# An antibody Fv against a Methanosarcina Rieske domain-containing protein

Our target was a Rieske domain-containing protein from Methanosarcina: MVGKMSSEKVPEKGSNPDFEPPWFYAADENSLKEGKLLHVEPGGRNVLLLKTEGEIHAFTNICPHARCPMDRGRLEEFTLTCLCHGRRFDVRTGECLNDSLQLKRYKWKLEGGKIGVKIE

Our starting binder was an antibody Fv with a heavy chain (HC) and a light chain (LC): VH: EVQLVQSGAEVKKPGESLKISCKGSGYTSTNPLIGWVRQMPGKGLEWMGLINIKHSFTEYSPSFQGQVTISADKSITTAYLQWSSLKASDTAMYYCARPVSGGGAGLDSWGQGTLVTVSS VL: DIVMTQTPLSSPVTLGQPASISCRSSQSLDGDFEGADLSWLQQRPGQPPRLLIYEASVRHSGVPDRFSGSGAGTDFTLKISRVEAEDVGVYYCMQTYKFPRTFGGGTKVEIK

Predicted structure:
């Protein structure tokens, strides 16, 4: 009975993914839906994942203005709004639209249906 | 080094339209924010809103939302403030100003002002 | 909106004497920055405003050292250590902490 012994002894791809530094597992691709904001902690770093127009973006989850959590914000097409104090960011660049601020971006990759984020 | 040059004074009648301009010199798309400030005769300063010329993003102070239109022409680094139908209460000095780079609080460059007089 | 309240409304001062202008916000302006999101502007008669102080206490380039800003939270002060004739005008505080940006009502400094 291959299934029972295989699940106990044989490493299964994707069941507990291992990215190697500087890459860390962040989320399953299927858990990130269009228009959703997802707080994840790859490598212990507070990271925001979002998907808009079919594209995944990764940023700091810490608003550069006053450190409010960005996952509690509002995403409208390409505009991410921090709802604490109204700073608005273009998700394609991380640039603040209404102040001279930058939302830190992270590199990401897909491997086996899983999203990895580069933490350095 | 950045100079903001505004269009000249205007004398108008109620119900007329008007578009005034603020042309930047010595700045580039790397500092794309222009704000508009109203000063009614004998009164203080009022924040009207801003435009991010690079992203064509506008933000209005709530009391000015729907009262004016802020726009820009990126190709000539010019921001505009316009009314579709002027009122006597629009009589004021209008300034454009540039927010300080790097997220600091302040408006470090100011236009010379455009006096708008609306009277019958 | 964050309300910015300035006192006094008018500050007549003898030449060479100090002036002190208060600005109080309806909410704390403390953020992640070293200074608060608070600035001071000067408007001389017949002129556009100019920046004096930003981040509550940082003098803008070219501003004389007789101008100083201080404060945190909800209470901020602009001081002129020795008022000169060219310092006549109206002084405004402005916050950029929270949308929308808002100004104080202004304080007129004049020579008596």
């Amino acid at each position: 009975m291959v299934g029972k012994m295989s699940s106990e002894k044989v490493p299964e791809k994707g069941s507990n993914p291992d990215f190697e530094p500087p890459w860390f597992y962040a989320a399953d691709e299927n858990s990130l839906k269009e228009g959703k904001l997802l707080h994840v902690e790859p490598g212990g770093r507070n990271v925001l994942l979002l998907k808009t127009e079919g594209e995944i973006h990764a940023f700091t989850n810490i608003c550069p203005h006053a450190r409010c959590p960005m996952d509690r914000g509002r995403l409208e097409e390409f505009t991410l709004t921090c709802l604490c104090h109204g700073r608005r960011f273009d998700v394609r660049t991380g640039e603040c639209l209404n102040d001279s601020l930058q939302l830190k971006r992270y590199k990401w990759k897909l491997e086996g249906g899983k999203i990895g984020v580069k933490i350095e | 080094e950045v100079q903001l040059v505004q269009s000249g004074a205007e004398v108008k009648k109620p119900g007329e339209s008007l578009k005034i301009s603020c042309k930047g010199s010595g700045y580039t798309s790397t500092n794309p924010l222009i704000g508009w400030v109203r000063q009614m005769p004998g009164k203080g300063l009022e924040w009207m809103g801003l435009i991010n010329i690079k992203h064509s993003f506008t933000e209005y102070s709530p009391s000015f939302q729907g009262q004016v239109t802020i726009s820009a022409d990126k190709s000539i680094t010019t921001a505009y403030l316009q009314w579709s139908s002027l009122k006597a209460s629009d009589t004021a000095m209008y300034y454009c100003a540039r927010p300080v780079s790097g997220g600091g609080a302040g408006l470090d460059s100011w236009g010379q002002g455009t006096l708008v007089t609306v009277s019958s | 909106d964050i309300v910015m309240t300035q006192t006094p409304l008018s500050s007549p001062v003898t030449l060479g004497q100090p002036a002190s202008i208060s600005c109080r916000s309806s909410q704390s302006l403390d953020g992640d920055f070293e200074g608060a999101d608070l600035s001071w502007l000067q408007q001389r008669p017949g002129q556009p405003p100019r920046l004096l102080i930003y981040e509550a206490s940082v003098r803008h380039s070219g501003v004389p050292d007789r101008f100083s800003g201080s404060g945190a939270g909800t209470d901020f002060t602009l001081k002129i250590s020795r008022v000169e004739a060219e310092d006549v005008g109206v002084y405004y505080c402005m916050q950029t902490y929270k949308f929308p940006r808002t100004f104080g009502g202004g304080t007129k400094v004049e020579i008596k």

Let's begin with the site, which was mostly loops. The HC faced target Arg88, Asp90 and the stretch from Glu95 to Ser100, while the LC mainly covered target His65 to Arg67, His85 and Arg87. Numbering ran sequentially along each chain, without an antibody scheme.

Every structure and outcome here was computed, and none was measured in an experiment. Each trial altered the best design so far, which I'll call the template.

## Around target Asp99 and Arg87

Trial 1 changed HC Leu33 to Ser. The leucine had rested against target Asn98 and Asp99. This change probably impaired binding, and the template stayed. No reliable pose emerged, so I can only suggest that a small polar side chain gave up useful packing.

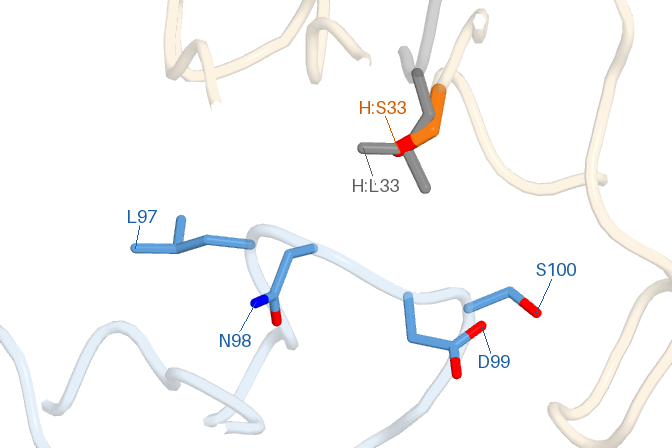
HC Leu33 to Ser beside target Asn98 and Asp99, with the old side chain gray, the new one orange and target residues blue. Dashes in these pictures mark polar contacts in a single prediction; only those that persist from model to model count as bonds in the text.

Trial 2 changed LC Thr96 to Asp, where the backbone had hydrogen-bonded to target Arg87. The resulting binder roughly matched the template in predicted binding and was not kept. Aspartate preserved that bond and added a salt bridge to Arg87, but lay near target Asp99. Attraction and repulsion may have cancelled.

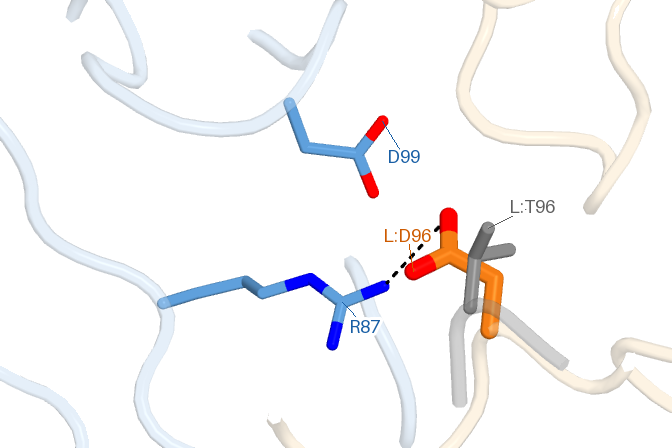
LC Thr96 to Asp, with target Arg87 and Asp99.

## The target's Leu97 loop, His65 and His85

Trial 3 combined HC Asn52 to Glu with LC Tyr97 to Lys. The asparagine had touched target Leu97 and hydrogen-bonded to its backbone. The tyrosine had packed against target His65 and His85, bonding to His85 and, through its own backbone, to target His65 and Arg87. With both changes in place, the binder was predicted to underperform the template, and they were dropped. No dependable pose was found, and this trial could not apportion the loss.

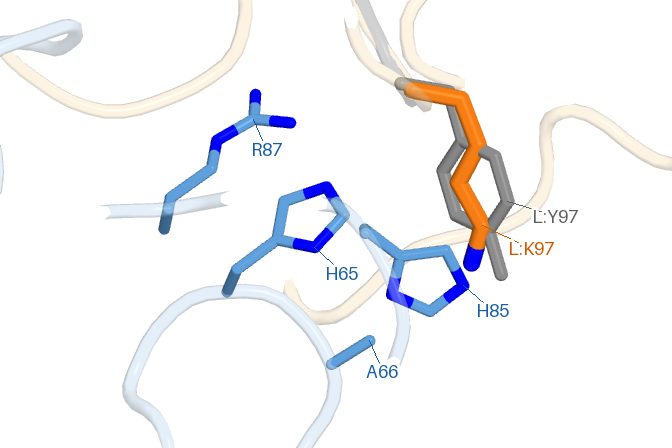
LC Tyr97 to Lys, laid onto the earlier design's pose, with target His65, His85 and Arg87.

Trial 4 changed HC Ser101 to Leu, at a position that had only grazed target Ser100. The mutant was expected to bind about as the template did, and was set aside. Leucine also just brushed Ser100, so its bulk apparently found little to grip. Elsewhere, LC Phe33 lost contact with target His65.

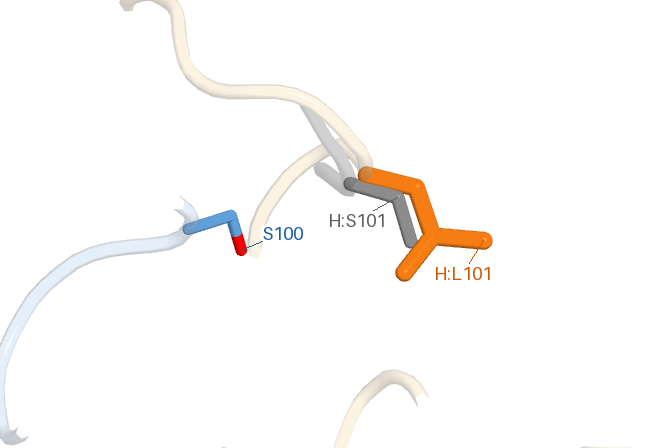
HC Ser101 to Leu, with target Ser100.

Trial 5 took HC Asn52 to Glu alone, replacing the partner of the target Leu97 backbone. This probably weakened binding, so asparagine stayed. There was no trustworthy pose, but consider the chemistry: an amide can donate a hydrogen bond, whereas the longer, charged glutamate cannot. This change could have been enough to account for trial 3.

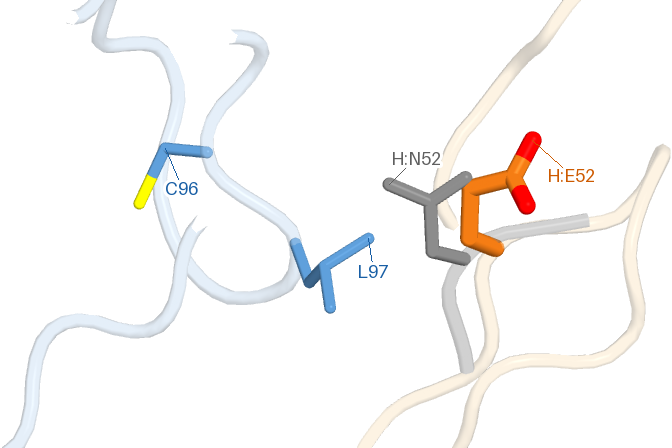
HC Asn52 to Glu, laid onto the earlier design's pose, with target Cys96 and Leu97.

Trial 6 changed LC Tyr97 to Leu, removing the ring that had lain against target His65 and His85. Here the binder outperformed the template in predicted binding and took its place. Leucine retained the His85 packing and the backbone bond to target Arg87, but gave up the His65 contacts and the hydrogen bond to His85. Those losses did not explain the gain; perhaps a smaller hydrophobic group fitted more comfortably.

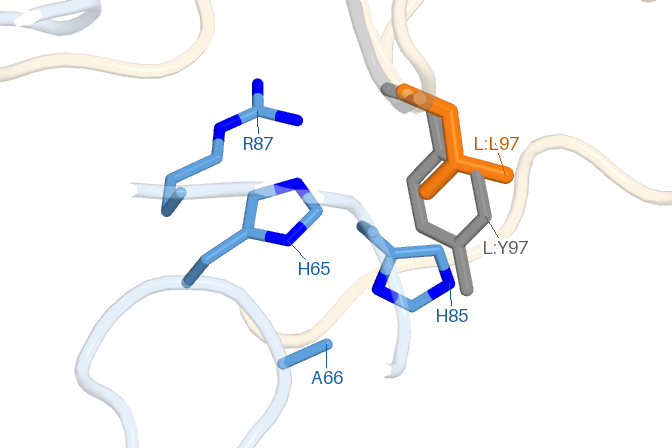
LC Tyr97 to Leu, with target His65, His85 and Arg87.

## Target Arg88 and the surrounding loops

Trial 7 paired HC Phe57 to Tyr with LC Phe33 to Leu. The HC ring had contacted target Arg88, Leu97 and Asn98, and the LC ring target His65. With these changes in place, the binder was predicted to outperform the template, and both were carried forward. Tyrosine still lay against Arg88 and Leu97 and added a hydrogen bond to Arg88, although it and HC Glu59 no longer packed against Asn98. LC Leu33 found no consistent partner. The new bond may have helped, but neither change was tested alone.

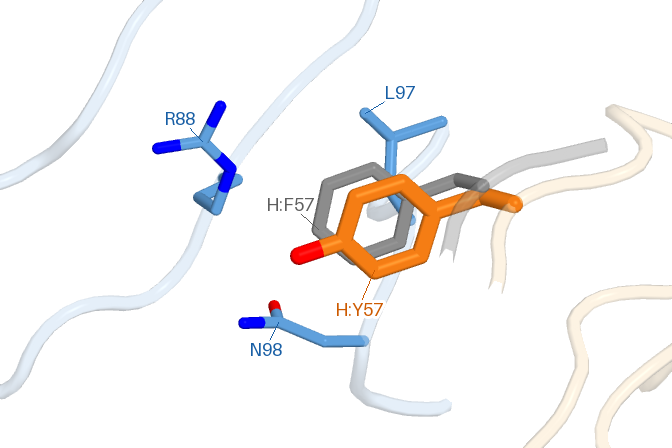
HC Phe57 to Tyr, with target Arg88, Leu97 and Asn98.

Trial 8 changed HC Gly103 to His. Glycine had shared a backbone-to-backbone hydrogen bond with target Ser100. The mutant was expected to bind more avidly, and became the template. The bond disappeared, and histidine only skimmed target Pro64, His65, Asp99 and Leu101. It may have filled space between those loops, but such faint contacts left the reason open.

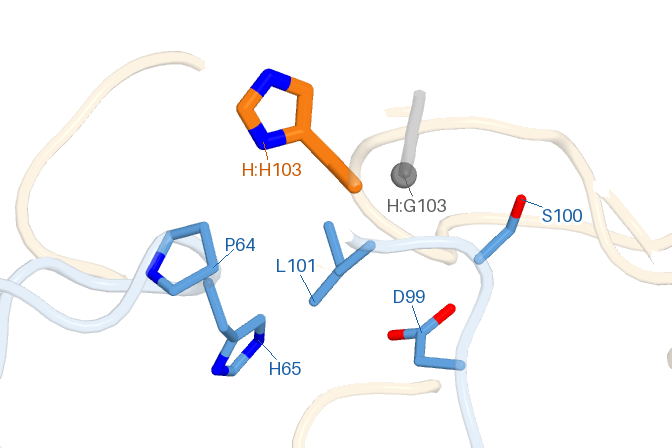
HC Gly103 to His, with target Pro64, His65 and Asp99 to Leu101.

## Along target Glu95 to Leu97

Trial 9 changed HC His55 to Tyr. Histidine had sat against target Asp90, Glu95 and Leu97, hydrogen-bonding to Glu95. The change probably made little difference to binding and was not adopted. Tyrosine kept those contacts and added a hydrogen bond to target Thr93, which perhaps only repaid the cost of displacing water.

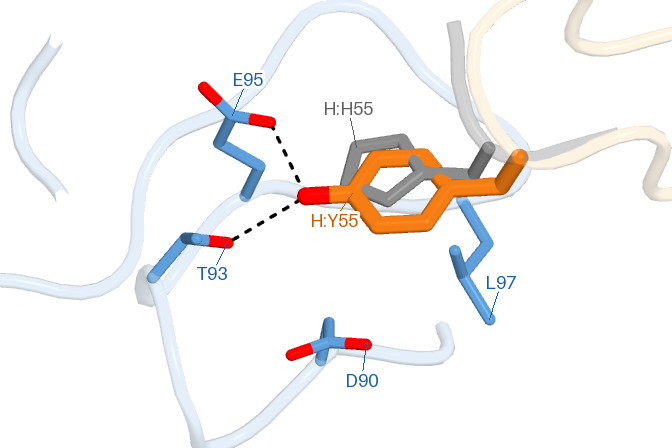
HC His55 to Tyr, with target Asp90, Thr93, Glu95 and Leu97.

Trial 10 combined HC Asn52 to Ser with HC Tyr57 to Phe. In this template, the asparagine bonded to the backbones of target Cys96 and Leu97, and the tyrosine to target Arg88. The binder carrying both changes fell behind the template in predicted binding and was dropped. Both positions kept their packing but lost those bonds. Nearby, HC Thr30 and Asn31 gained contacts around target Glu95, while HC Leu33 and His55 lost some packing. The missing bonds plausibly mattered, though I can't separate their effects.

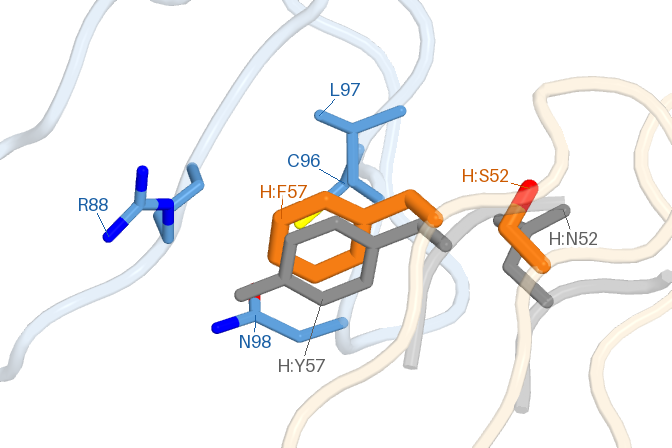
HC Tyr57 to Phe and HC Asn52 to Ser, with target Arg88 and Cys96 to Asn98.

## Target His65, Asn98 and Arg87

Trial 11 changed LC Asp37 to Leu. Aspartate had hydrogen-bonded to target His65. With leucine in place, the binder was predicted to underperform the template by a wide margin, so aspartate stayed. Leucine touched His65 but could not bond to it, suggesting that this histidine needed a polar partner.

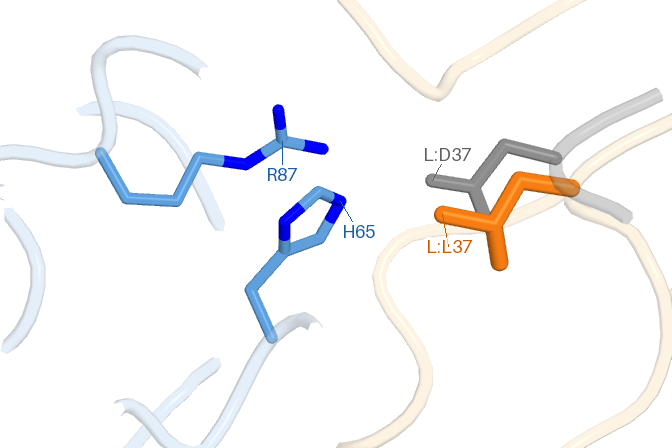
LC Asp37 to Leu, with target His65 and Arg87.

Trial 12 changed HC Leu50 to Tyr, where leucine had nestled against target Asn98. The mutant was expected to bind far less avidly than the template and was discarded. Despite its size, tyrosine hardly met Asn98. My reading is that the rigid ring could not fit the space leucine had occupied.

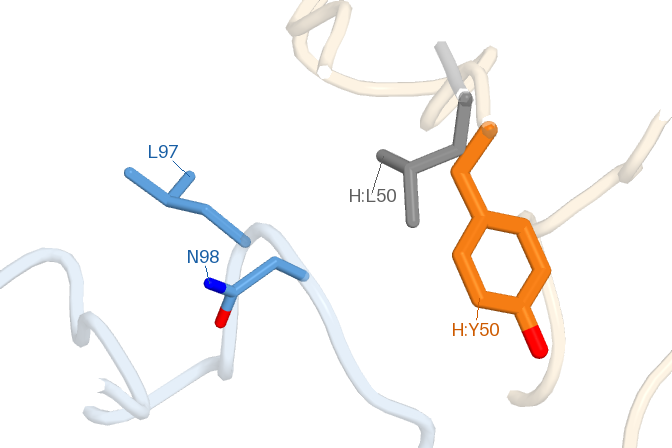
HC Leu50 to Tyr, with target Leu97 and Asn98.

Trial 13 repeated LC Thr96 to Asp on the current template, where the threonine backbone still bonded to target Arg87. This time the change probably impaired binding severely, and threonine stayed. As in trial 2, aspartate kept the bond, formed a salt bridge with Arg87 and approached target Asp99. HC Asn52 also lost its bond to the target Cys96 backbone. These contacts did not clearly explain the different outcomes; the intervening changes may have left less freedom to accommodate the charge.

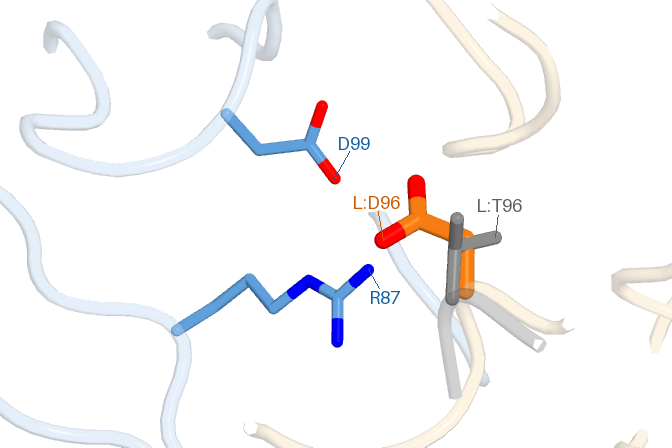
LC Thr96 to Asp, with target Arg87 and Asp99.

## Near target Ser100, Glu95 and Ala66

Trial 14 changed HC Ser101 to Gly, removing a side chain at the fringe of target Ser100. This binder came out about level with the template in predicted binding and was not kept. Glycine made only glancing contact with target Asp99, Ser100 and Leu101. Together with trial 4, that suggested size mattered little here.

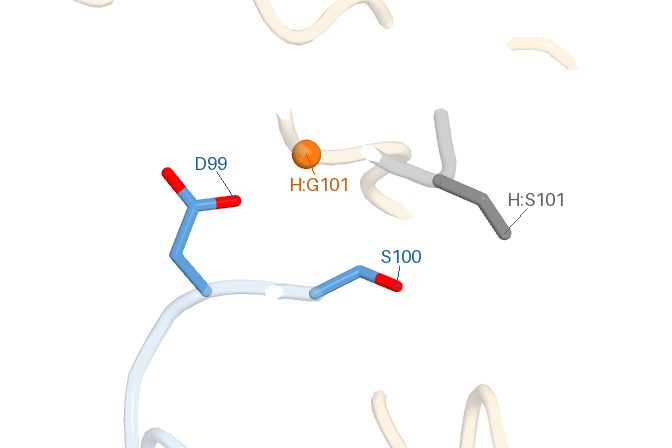
HC Ser101 to Gly, with target Asp99 and Ser100.

Trial 15 joined HC His55 to Tyr with LC Gly31 to Asn. The histidine had contacted target Asp90, Glu95 and Leu97, while the glycine had scarcely reached target Ala66. With both in place, the binder was predicted to outperform the template, and replaced it. Tyrosine again added a bond to target Thr93. Asparagine packed against Ala66 and hydrogen-bonded to the target His65 backbone. Since tyrosine alone had been neutral in trial 9, the gain likely came from asparagine or from the pairing.

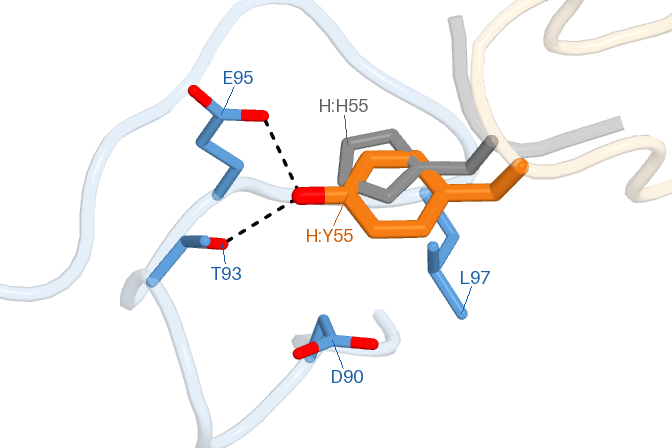
HC His55 to Tyr, with target Asp90, Thr93, Glu95 and Leu97.

## The whole interface

The best design overall came from trial 15: VH: EVQLVQSGAEVKKPGESLKISCKGSGYTSTNPLIGWVRQMPGKGLEWMGLINIKYSYTEYSPSFQGQVTISADKSITTAYLQWSSLKASDTAMYYCARPVSGHGAGLDSWGQGTLVTVSS VL: DIVMTQTPLSSPVTLGQPASISCRSSQSLDNDLEGADLSWLQQRPGQPPRLLIYEASVRHSGVPDRFSGSGAGTDFTLKISRVEAEDVGVYYCMQTLKFPRTFGGGTKVEIK

It carried HC Tyr55, Tyr57 and His103 with LC Asn31, Leu33 and Leu97. Its interface was modelled with confidence, and its predicted binding was far better than the starting design's.

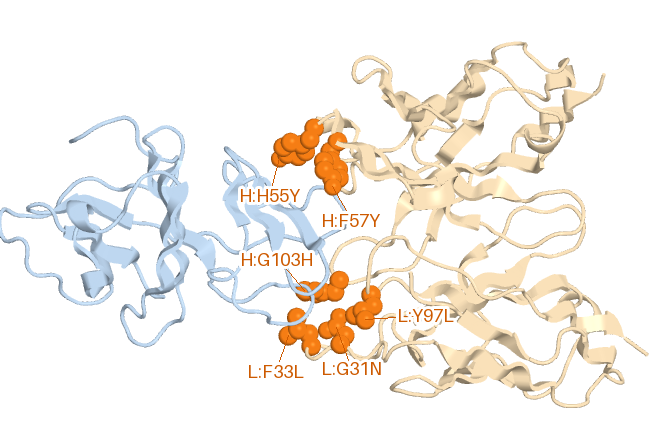
The final complex, with the target pale blue, the binder pale orange and side chains that differ from the start as orange spheres.

So what did this target want? On the HC, the predictions favored leucines at 33 and 50 against target Asn98, asparagine at 52 for the target Leu97 backbone, and histidine over glycine at 103. Either histidine or tyrosine served at 55, while tyrosine at 57, facing target Arg88, had support only from paired changes.

On the LC, they favored hydrogen-bonding partners for target His65, namely aspartate at 37 and probably asparagine at 31. They also favored leucine at 97 against target His85 and uncharged threonine at 96 near target Arg87 and Asp99.

The changes to avoid, by these predictions, were adding negative charge at HC 52 or LC 96, shrinking HC 33 to serine, enlarging HC 50 to tyrosine, and trading the hydrogen bond at LC 37 for hydrophobic contact.